The surface we are looking at lies on an EfeO-type cupredoxin-like domain-containing protein from Tateyamaria. It takes in a short loop with two lysines, neighbouring strands with small hydrophobic and aromatic side chains, and another loop carrying a phenylalanine. The binder covering it is an antibody Fv.

Here is the target: MQRMMQIGAVLATLTTATAVSAAEHEILILPDAYFPSILYIDDGDTVIFVNLTESDHNIVAKNGKWAVGPIGPNSTHSMVVEKGTQTTFYDADVVSEEDGTFLVEGKMSFGEAPLD

And here is the starting Fv: VH: QVQLQQSGPRLVRPSQTLSLTCAISGDSIDDDSEFWSWIRQSPSRGLEWLGRTYYDSRWPNEYAVSVKSRITVNPDTSRNQFTLQLNSVTPEDTALYYCARGHFKNGAGGFDYWGQGTLVTVSS VL: QSALTQPASVSGSPGQSITISCTGTSSDVGYGNYVTWYQQHPDKAPKVLLLYVNSRPSGVSSRFSGSKSGNTASLTISGLQAEDQADYHCSSLASFFTYVFGGGTKLTVL

Structure prediction before any mutation:
């Protein structure tokens, strides 16, 4: 029940509040999927994409406002997420041969994961 | 079957507001997989993206830095159309104006359907 | 001035291959793979050829292909045909939520 210490936000009378570090989460890049398919996060967390495949992968936001990659085999790349970050993303290297659309989708969701 | 039909004045005087309308048929403006843009083309600058809007619970806008202080793109869901307003125009705003659709799964930056274009002349 | 640099013109004979370059910066072409190529015939609106560097929409010939290295994207047209005579434009989503276009390339088929 300890609160984070804030720089410059609290005058004089605060608090030995312990700073709470942003959490880190992993998303595994698989040939045809992300694991987990939905990652639950909080504002300010770090998301680490871990490429477990044998080829480079690029990850792109649905709205085009962020992209991560290329991420090489057995390599990682991280990003900080905030409220307002686009939470739907695609694997830009797994596309339909028929129409060029992205075939693999991942999601992030602010809040706690369902218990089931 | 998606069609974008443009309308609006073809002559605008300097310092006035340029207003154009893009009516959508064969598609719905509030389809959250798509986005709606204005693009212009002139001999001196070629194609120039001006801005977009899209439905994402709200109607976010993104505008080109060069026009951000002067531009508004508005949806009209009841008429299935969107508009461009460009304030304080100068002769440098003389261009062929297009409305265009993009689809988020197609790389978020592609414009797969275009209006026919409206040549707008800014002149005294 | 266009934000992306393309050659003003290129030419080729039927059956040849030609390549059109599109050079930007780390803030646009080098930022992700949001590069799109358009073909524009006279008095017509632009038509998408390639999305996301090299993704071909339905109905676009496999003679059109794309690639990207660093801050430069390329459109290659193989087996050049008379109907390929047109203007070709590249575009990119920039890292600051803007789209930028190249100046366009006029392709002449000799």
């Amino acid at each position: 029940m300890q609160r984070m210490m804030q720089i410059g936000a609290v005058l004089a009378t605060l608090t030995t509040a312990t700073a709470v570090s942003a959490a880190e989460h992993e998303i595994l890049i698989l040939p045809d999927a992300y694991f987990p398919s939905i990652l639950y996060i909080d504002d300010g967390d770090t998301v680490i994409f871990v490429n477990l495949t044998e080829s480079d992968h690029n990850i792109v936001a649905k709205n085009g406002k962020w992209a991560v990659g290329p991420i090489g085999p057995n390599s990682t790349h991280s990003m900080v997420v905030e409220k307002g970050t686009q939470t739907t993303f695609y694997d830009a290297d797994v596309v339909s041969e028929e129409d060029g659309t992205f075939l693999v989708e991942g999601k992030m969701s602010f809040g706690e994961a369902p218990l089931d | 079957q998606v069609q974008l039909q443009q309308s609006g004045p073809r002559l605008v005087r300097p310092s006035q507001t340029l207003s154009l309308t893009c009516a959508i048929s064969g598609d719905s403006i509030d389809d959250d997989s798509e986005f709606w843009s204005w693009i212009r083309q002139s001999p001196s600058r070629g194609l120039e993206w001006l801005g977009r809007t899209y439905y994402d619970s709200r109607w976010p806008n993104e505008y080109a830095v060069s026009v951000k202080s002067r531009i508004t793109v508005n949806p009209d869901t009841s008429r299935n159309q969107f508009t461009l307003q460009l304030n304080s125009v100068t002769p440098e705003d003389t261009a062929l104006y297009y409305c265009a659709r993009g689809h988020f799964k197609n790389g978020a930056g592609g414009f797969d359907y275009w209006g026919q274009g409206t040549l707008v002349t800014v002149s005294s | 001035q266009s934000a992306l640099t393309q050659p003003a013109s290129v030419s080729g004979s039927p059956g040849q291959s030609i390549t059109i370059s599109c050079t930007g910066t780390s803030s646009d072409v080098g930022y992700g793979n949001y590069v799109t190529w358009y073909q524009q015939h006279p008095d017509k609106a632009p038509k998408v050829l390639l999305l996301y560097v090299n993704s071909r929409p339905s109905g676009v010939s496999s003679r059109f292909s794309g690639s990207k290295s660093g801050n430069t994207a390329s459109l290659t047209i193989s087996g050049l045909q008379a109907e390929d005579q047109a203007d070709y434009h590249c575009s990119s989503l920039a890292s600051f939520f803007t789209y930028v276009f190249g100046g366009g390339t006029k392709l002449t088929v000799l």

Binder residues are marked HC or LC, for heavy or light chain, and are numbered sequentially along each; unmarked residues are the target's. All structures and binding changes are computed predictions, not observations. Each variant is compared with its parent, the best design so far.

We begin with HC F104L/LC Y34F, and scoring suggests poorer binding. In the parent, HC Phe104 rests against Lys62 and Asn63, and LC Tyr34 against Val60. The variant has no reliable modelled pose, and we cannot divide the blame between its mutations. We keep the parent.

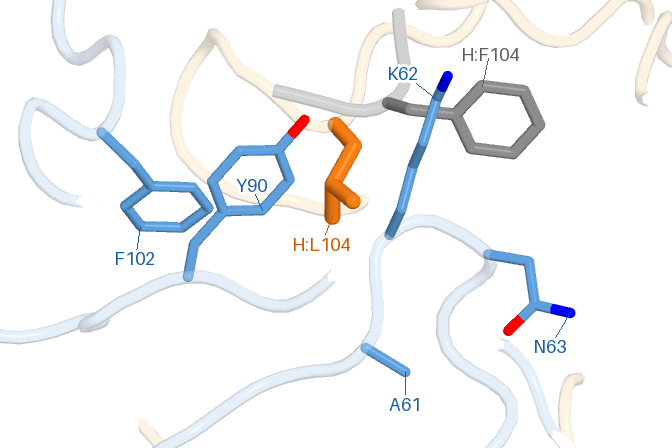
HC F104L, with the old side chain gray and the new one orange, beside target Lys62, Asn63 and Tyr90 in blue. In every panel, a dashed line is a polar contact in that particular model; the text counts only contacts that most of the models share.

For HC K105Y, predicted affinity is badly compromised. HC Lys105, in CDR-H3, lies against Tyr90. Where the tyrosine would sit is uncertain, but a rigid ring may fit poorly where a slender, flexible chain lay.

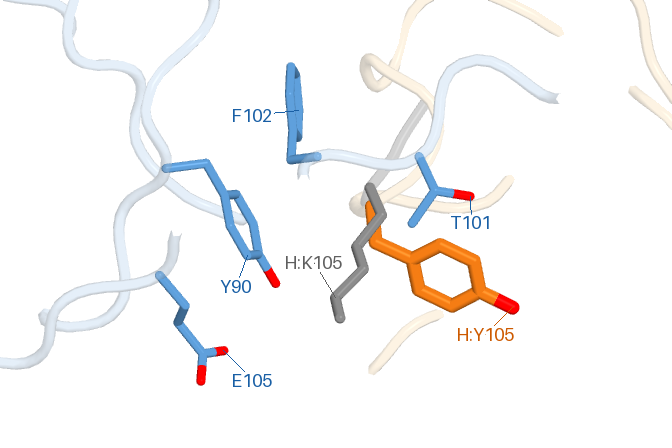
HC K105Y, with target Tyr90, Phe102 and Glu105.

Swapping in HC K105I/LC S58A is expected to leave a much weaker binder. Again we replace the lysine on Tyr90, while LC Ser58 in CDR-L2 only grazes Glu98. That makes the lysine the likelier cause, though we have no trustworthy structure to check.

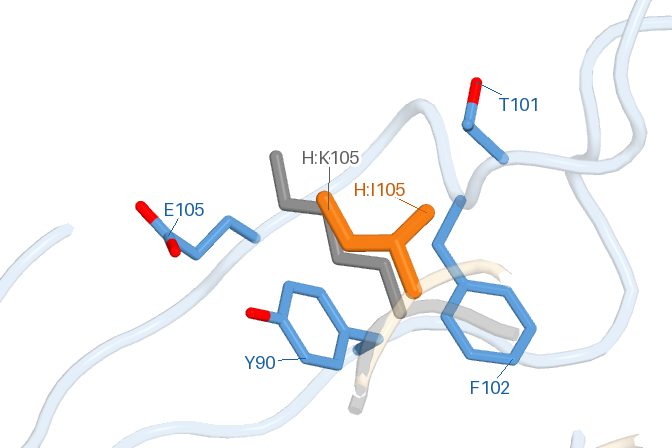
HC K105I, with target Tyr90, Thr101 and Phe102.

Modelled binding after HC F104H/K105I is far weaker. These neighbours cover Lys62, Asn63 and Tyr90 in the parent, and the variant cannot be placed with confidence. The large losses so far all remove HC Lys105, which suggests that it matters.

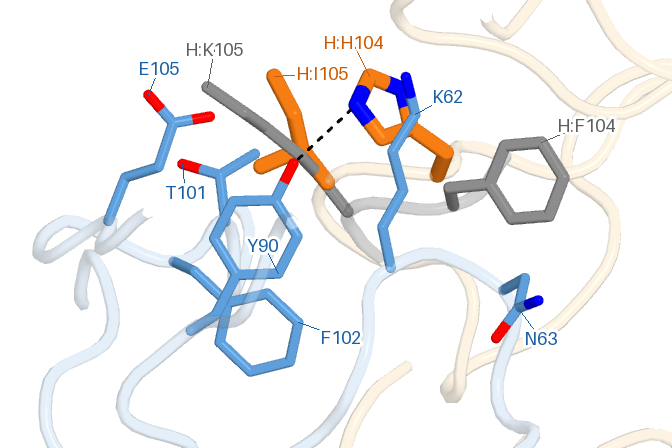
HC F104H/K105I, with target Lys62, Asn63 and Tyr90.

With LC F96S/F97G, the complex is predicted to strengthen. In CDR-L3, LC Phe96 has no steady partner on the target, and LC Phe97 leans on Lys65. Their small replacements only brush that lysine, while LC Tyr31 gains contact with Ala67. Perhaps shedding bulk lets the light chain settle better, though neither mutation can be credited alone. This is our new parent.

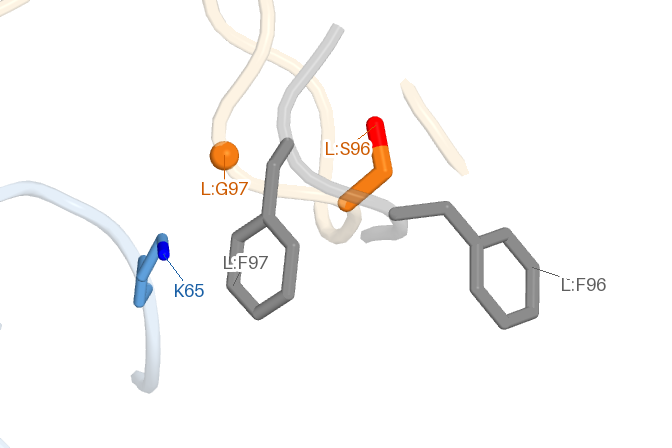
LC F96S/F97G, with target Lys65.

The LC Y34F variant gains predicted affinity. The tyrosine, in CDR-L1, touches Val60; the phenylalanine reaches Gly64 and Ala67 as well. This small nonpolar patch plausibly prefers a ring without a hydroxyl. It also points to HC F104L as the trouble in our first variant, although the parent differs. We carry LC Phe34 forward.

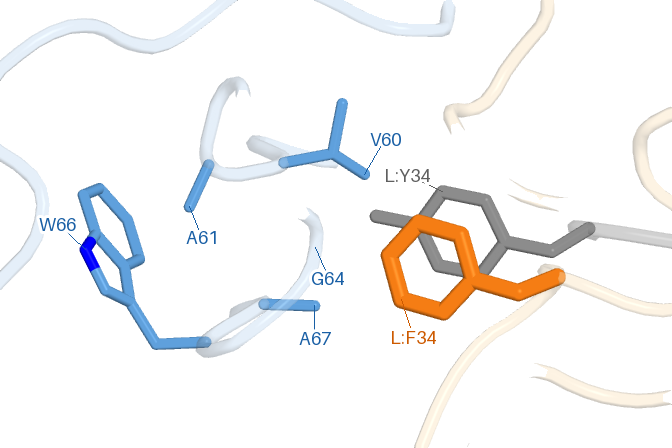
LC Y34F, with target Val60, Gly64 and Ala67.

Scoring HC D32R/LC G97R suggests much poorer binding. HC Asp32 in CDR-H1 has a backbone hydrogen bond with Lys62, and LC Gly97 sits at the edge of Lys65. No dependable pose emerges, but putting arginines near two lysines could well bring repulsion. The parent stays.

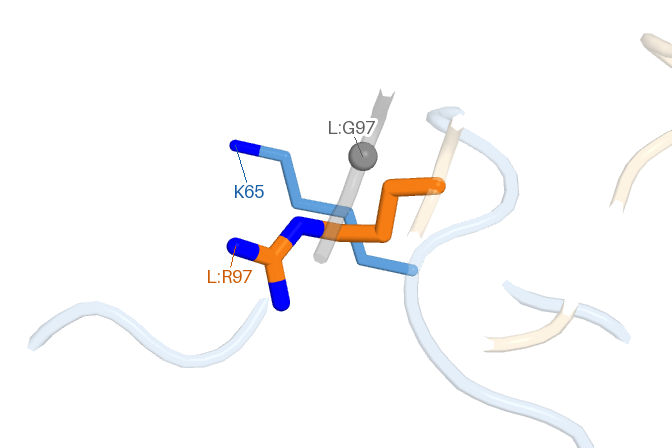
LC G97R, with target Lys65.

For HC G107I/LC Y31F, computed affinity falls sharply. HC Gly107 hardly reaches Phe102, whereas the isoleucine presses on Val60, Asn63 and Phe102. Meanwhile, LC Tyr31 lies along Gly64, Lys65 and Trp66 and hydrogen bonds to their backbone; phenylalanine gives that up and rests on Ala67. The binder shifts, making some new contacts but pulling LC Leu93 off Gly64. Either the lost hydroxyl or the added bulk could be responsible.

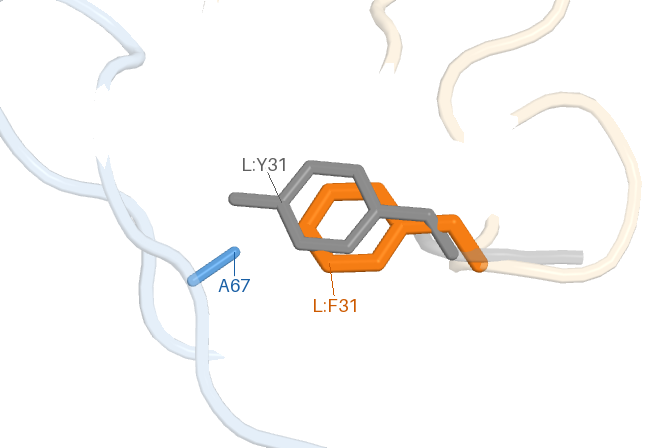
LC Y31F, with target Ala67 and the old binder overlaid on the new pose.

Swapping in HC N106S/LC G32A is expected to give a much stronger binder. HC Asn106 skims Asp99, Gly100 and Thr101, and the serine skims only Thr101. LC Ala32 just reaches Ala67, where the glycine had no stable contact, and LC Tyr31 stops packing against Gly64. These small changes do not explain so large a gain. Both mutations join the parent.

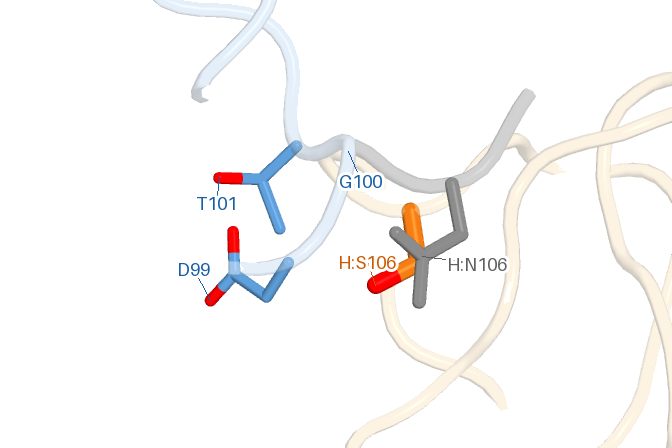
HC N106S, with target Asp99, Gly100 and Thr101.

Predicted binding after HC K105H/A108S is far weaker. Histidine retains both the lysine's contact with Tyr90 and its main-chain hydrogen bond with Phe102. HC Ala108 sits against Asn63, but the serine bonds to the backbone of Lys62 instead, and HC Tyr54 loses its hydrogen bond to Asn63. The cost may come from loosening the hold on Asn63, from losing the lysine's charge, or both.

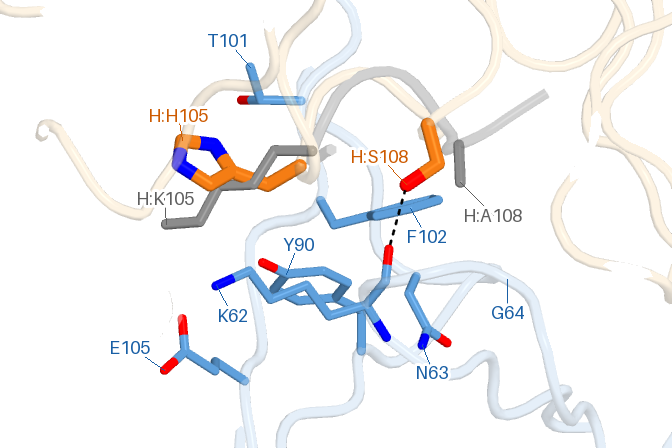
HC K105H/A108S, with target Lys62, Asn63, Tyr90 and Phe102.

Owing to HC R52G, the modelled complex weakens greatly. This CDR-H2 arginine donates a hydrogen bond to the backbone of Asn63, and glycine offers no lasting contact. Although LC Tyr31 regains Gly64, Asn63 also loses its bond to HC Tyr54 and its packing with HC Phe104 and HC Ala108. The arginine seems to organize that whole cluster.

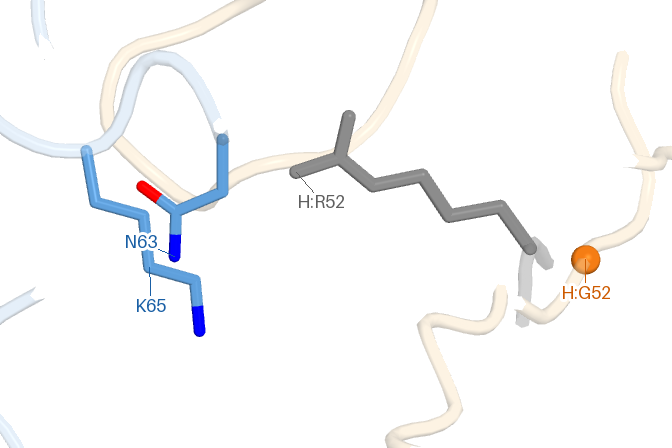
HC R52G, with target Asn63 and Lys65.

The HC F104E variant loses a great deal of predicted affinity. At first glance glutamate looks attractive, with a salt bridge to Lys62, a hydrogen bond to Tyr90 and new contacts elsewhere. But it brings a negative charge close to Glu105, and Asn63 loses its packing with both the phenyl ring and HC Ala108. The polar bonds probably cannot repay those costs and that of stripping water from a carboxylate.

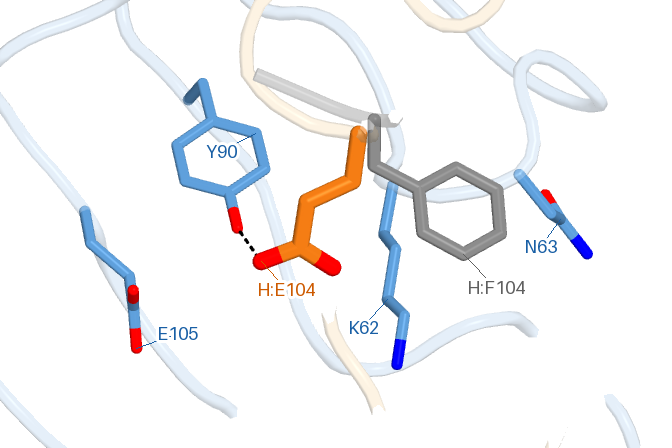
HC F104E, with target Lys62, Asn63, Tyr90 and Glu105.

Scoring HC D56H suggests poorer binding. The aspartate, in CDR-H2, lightly touches Lys62 and Gln86. Histidine holds on to neither, and LC Tyr31 comes away from Ala67. A negative charge near Lys62 may help even without close contact.

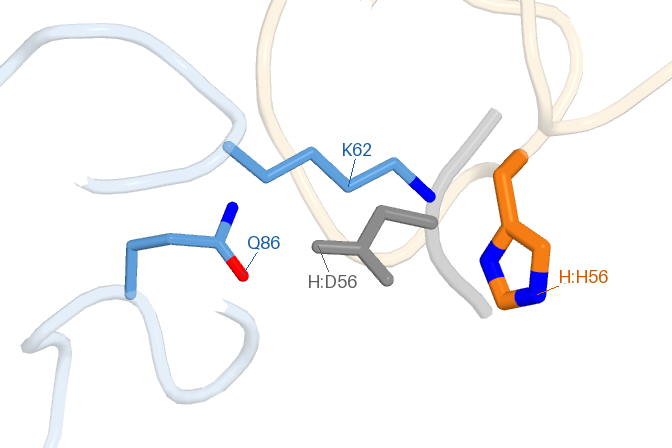
HC D56H, with target Lys62 and Gln86.

For HC Y54T, predicted affinity is severely compromised. The tyrosine both lies against Asn63 and hydrogen bonds to it, while threonine appears too short to reach the target. HC Ala108 loses Asn63 too, and new contacts with Gln86 and Thr101 evidently do not compensate.

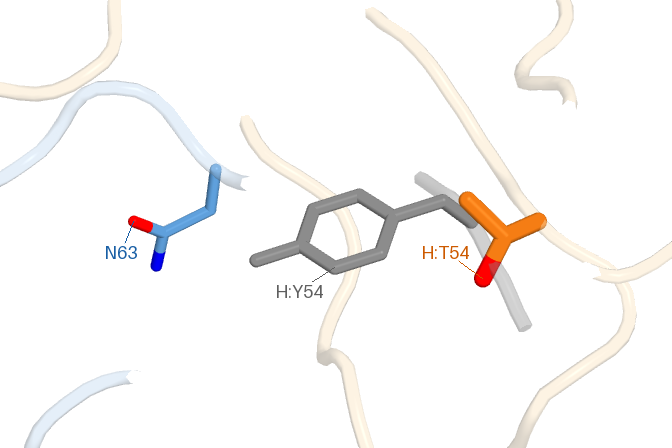
HC Y54T, with target Asn63.

Swapping in HC K105G/LC G97S is expected to leave a far weaker binder. Glycine reduces the lysine's hold on Tyr90 and Phe102 to glancing contact. LC Ser97 sits more firmly on Lys65, and HC Ser106 picks up Gly100 and Phe102. But Asn63 loses its bond to HC Tyr54 and its contact with HC Ala108, and LC Tyr31 leaves Ala67. Given the earlier variants, the missing lysine is the main suspect.

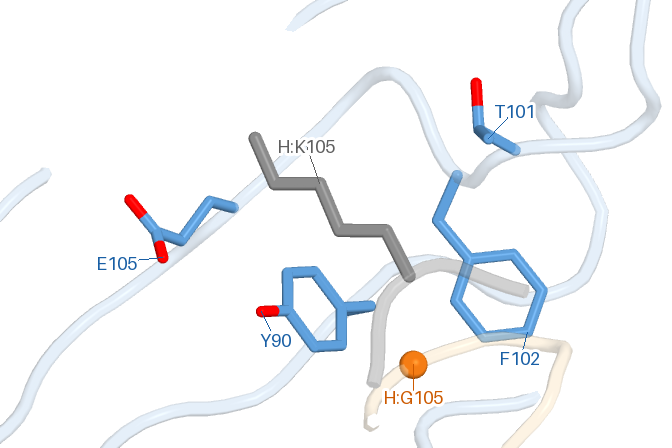
HC K105G, with target Tyr90, Phe102 and Glu105.

The best design overall, then, carries HC N106S and LC G32A/Y34F/F96S/F97G. It is predicted to bind far better than the start, with a confidently modelled interface.

Here is its sequence: VH: QVQLQQSGPRLVRPSQTLSLTCAISGDSIDDDSEFWSWIRQSPSRGLEWLGRTYYDSRWPNEYAVSVKSRITVNPDTSRNQFTLQLNSVTPEDTALYYCARGHFKSGAGGFDYWGQGTLVTVSS VL: QSALTQPASVSGSPGQSITISCTGTSSDVGYANFVTWYQQHPDKAPKVLLLYVNSRPSGVSSRFSGSKSGNTASLTISGLQAEDQADYHCSSLASSGTYVFGGGTKLTVL

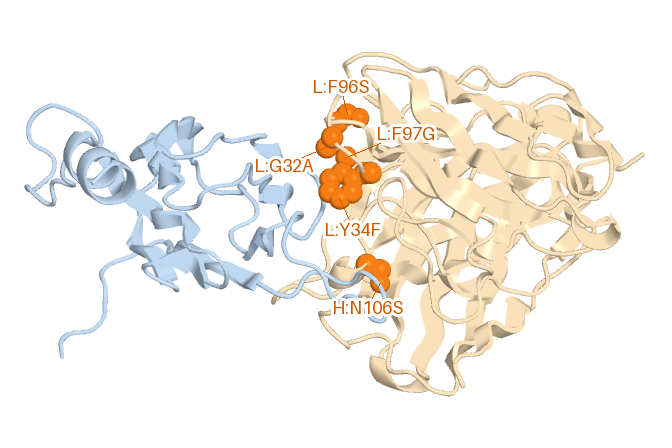
The whole final complex, with the target pale blue, the binder pale orange and side chains that differ from the start as orange spheres.

So what does this target want? The predictions favor a close hold on the loop from Lys62 to Lys65, and especially on Asn63. That means arginine at HC 52 and tyrosine at HC 54 for hydrogen bonds, with phenylalanine at HC 104 and alanine at HC 108 for packing. Acidic residues accompany the lysines: HC Asp32 and HC Asp56 near Lys62, and the framework's HC Glu62 in a salt bridge with Lys65. At HC 105, against Tyr90 and Phe102, lysine is favored over every replacement tried, though only tyrosine was tried alone.

On the light chain, they favor phenylalanine at LC 34 over Val60 and Gly64, alongside LC Tyr31 bonding to the target's backbone, LC Leu93 on Gly64, and LC Tyr52 covering Val60, Ala92 and Phe102. Small residues at LC 96 and LC 97 are favored as a pair, as are HC Ser106 and LC Ala32. And they counsel against adding positive charge beside the target's lysines, putting an acid near Glu105, or shortening the side chains that hold Asn63, even when new contacts appear in exchange.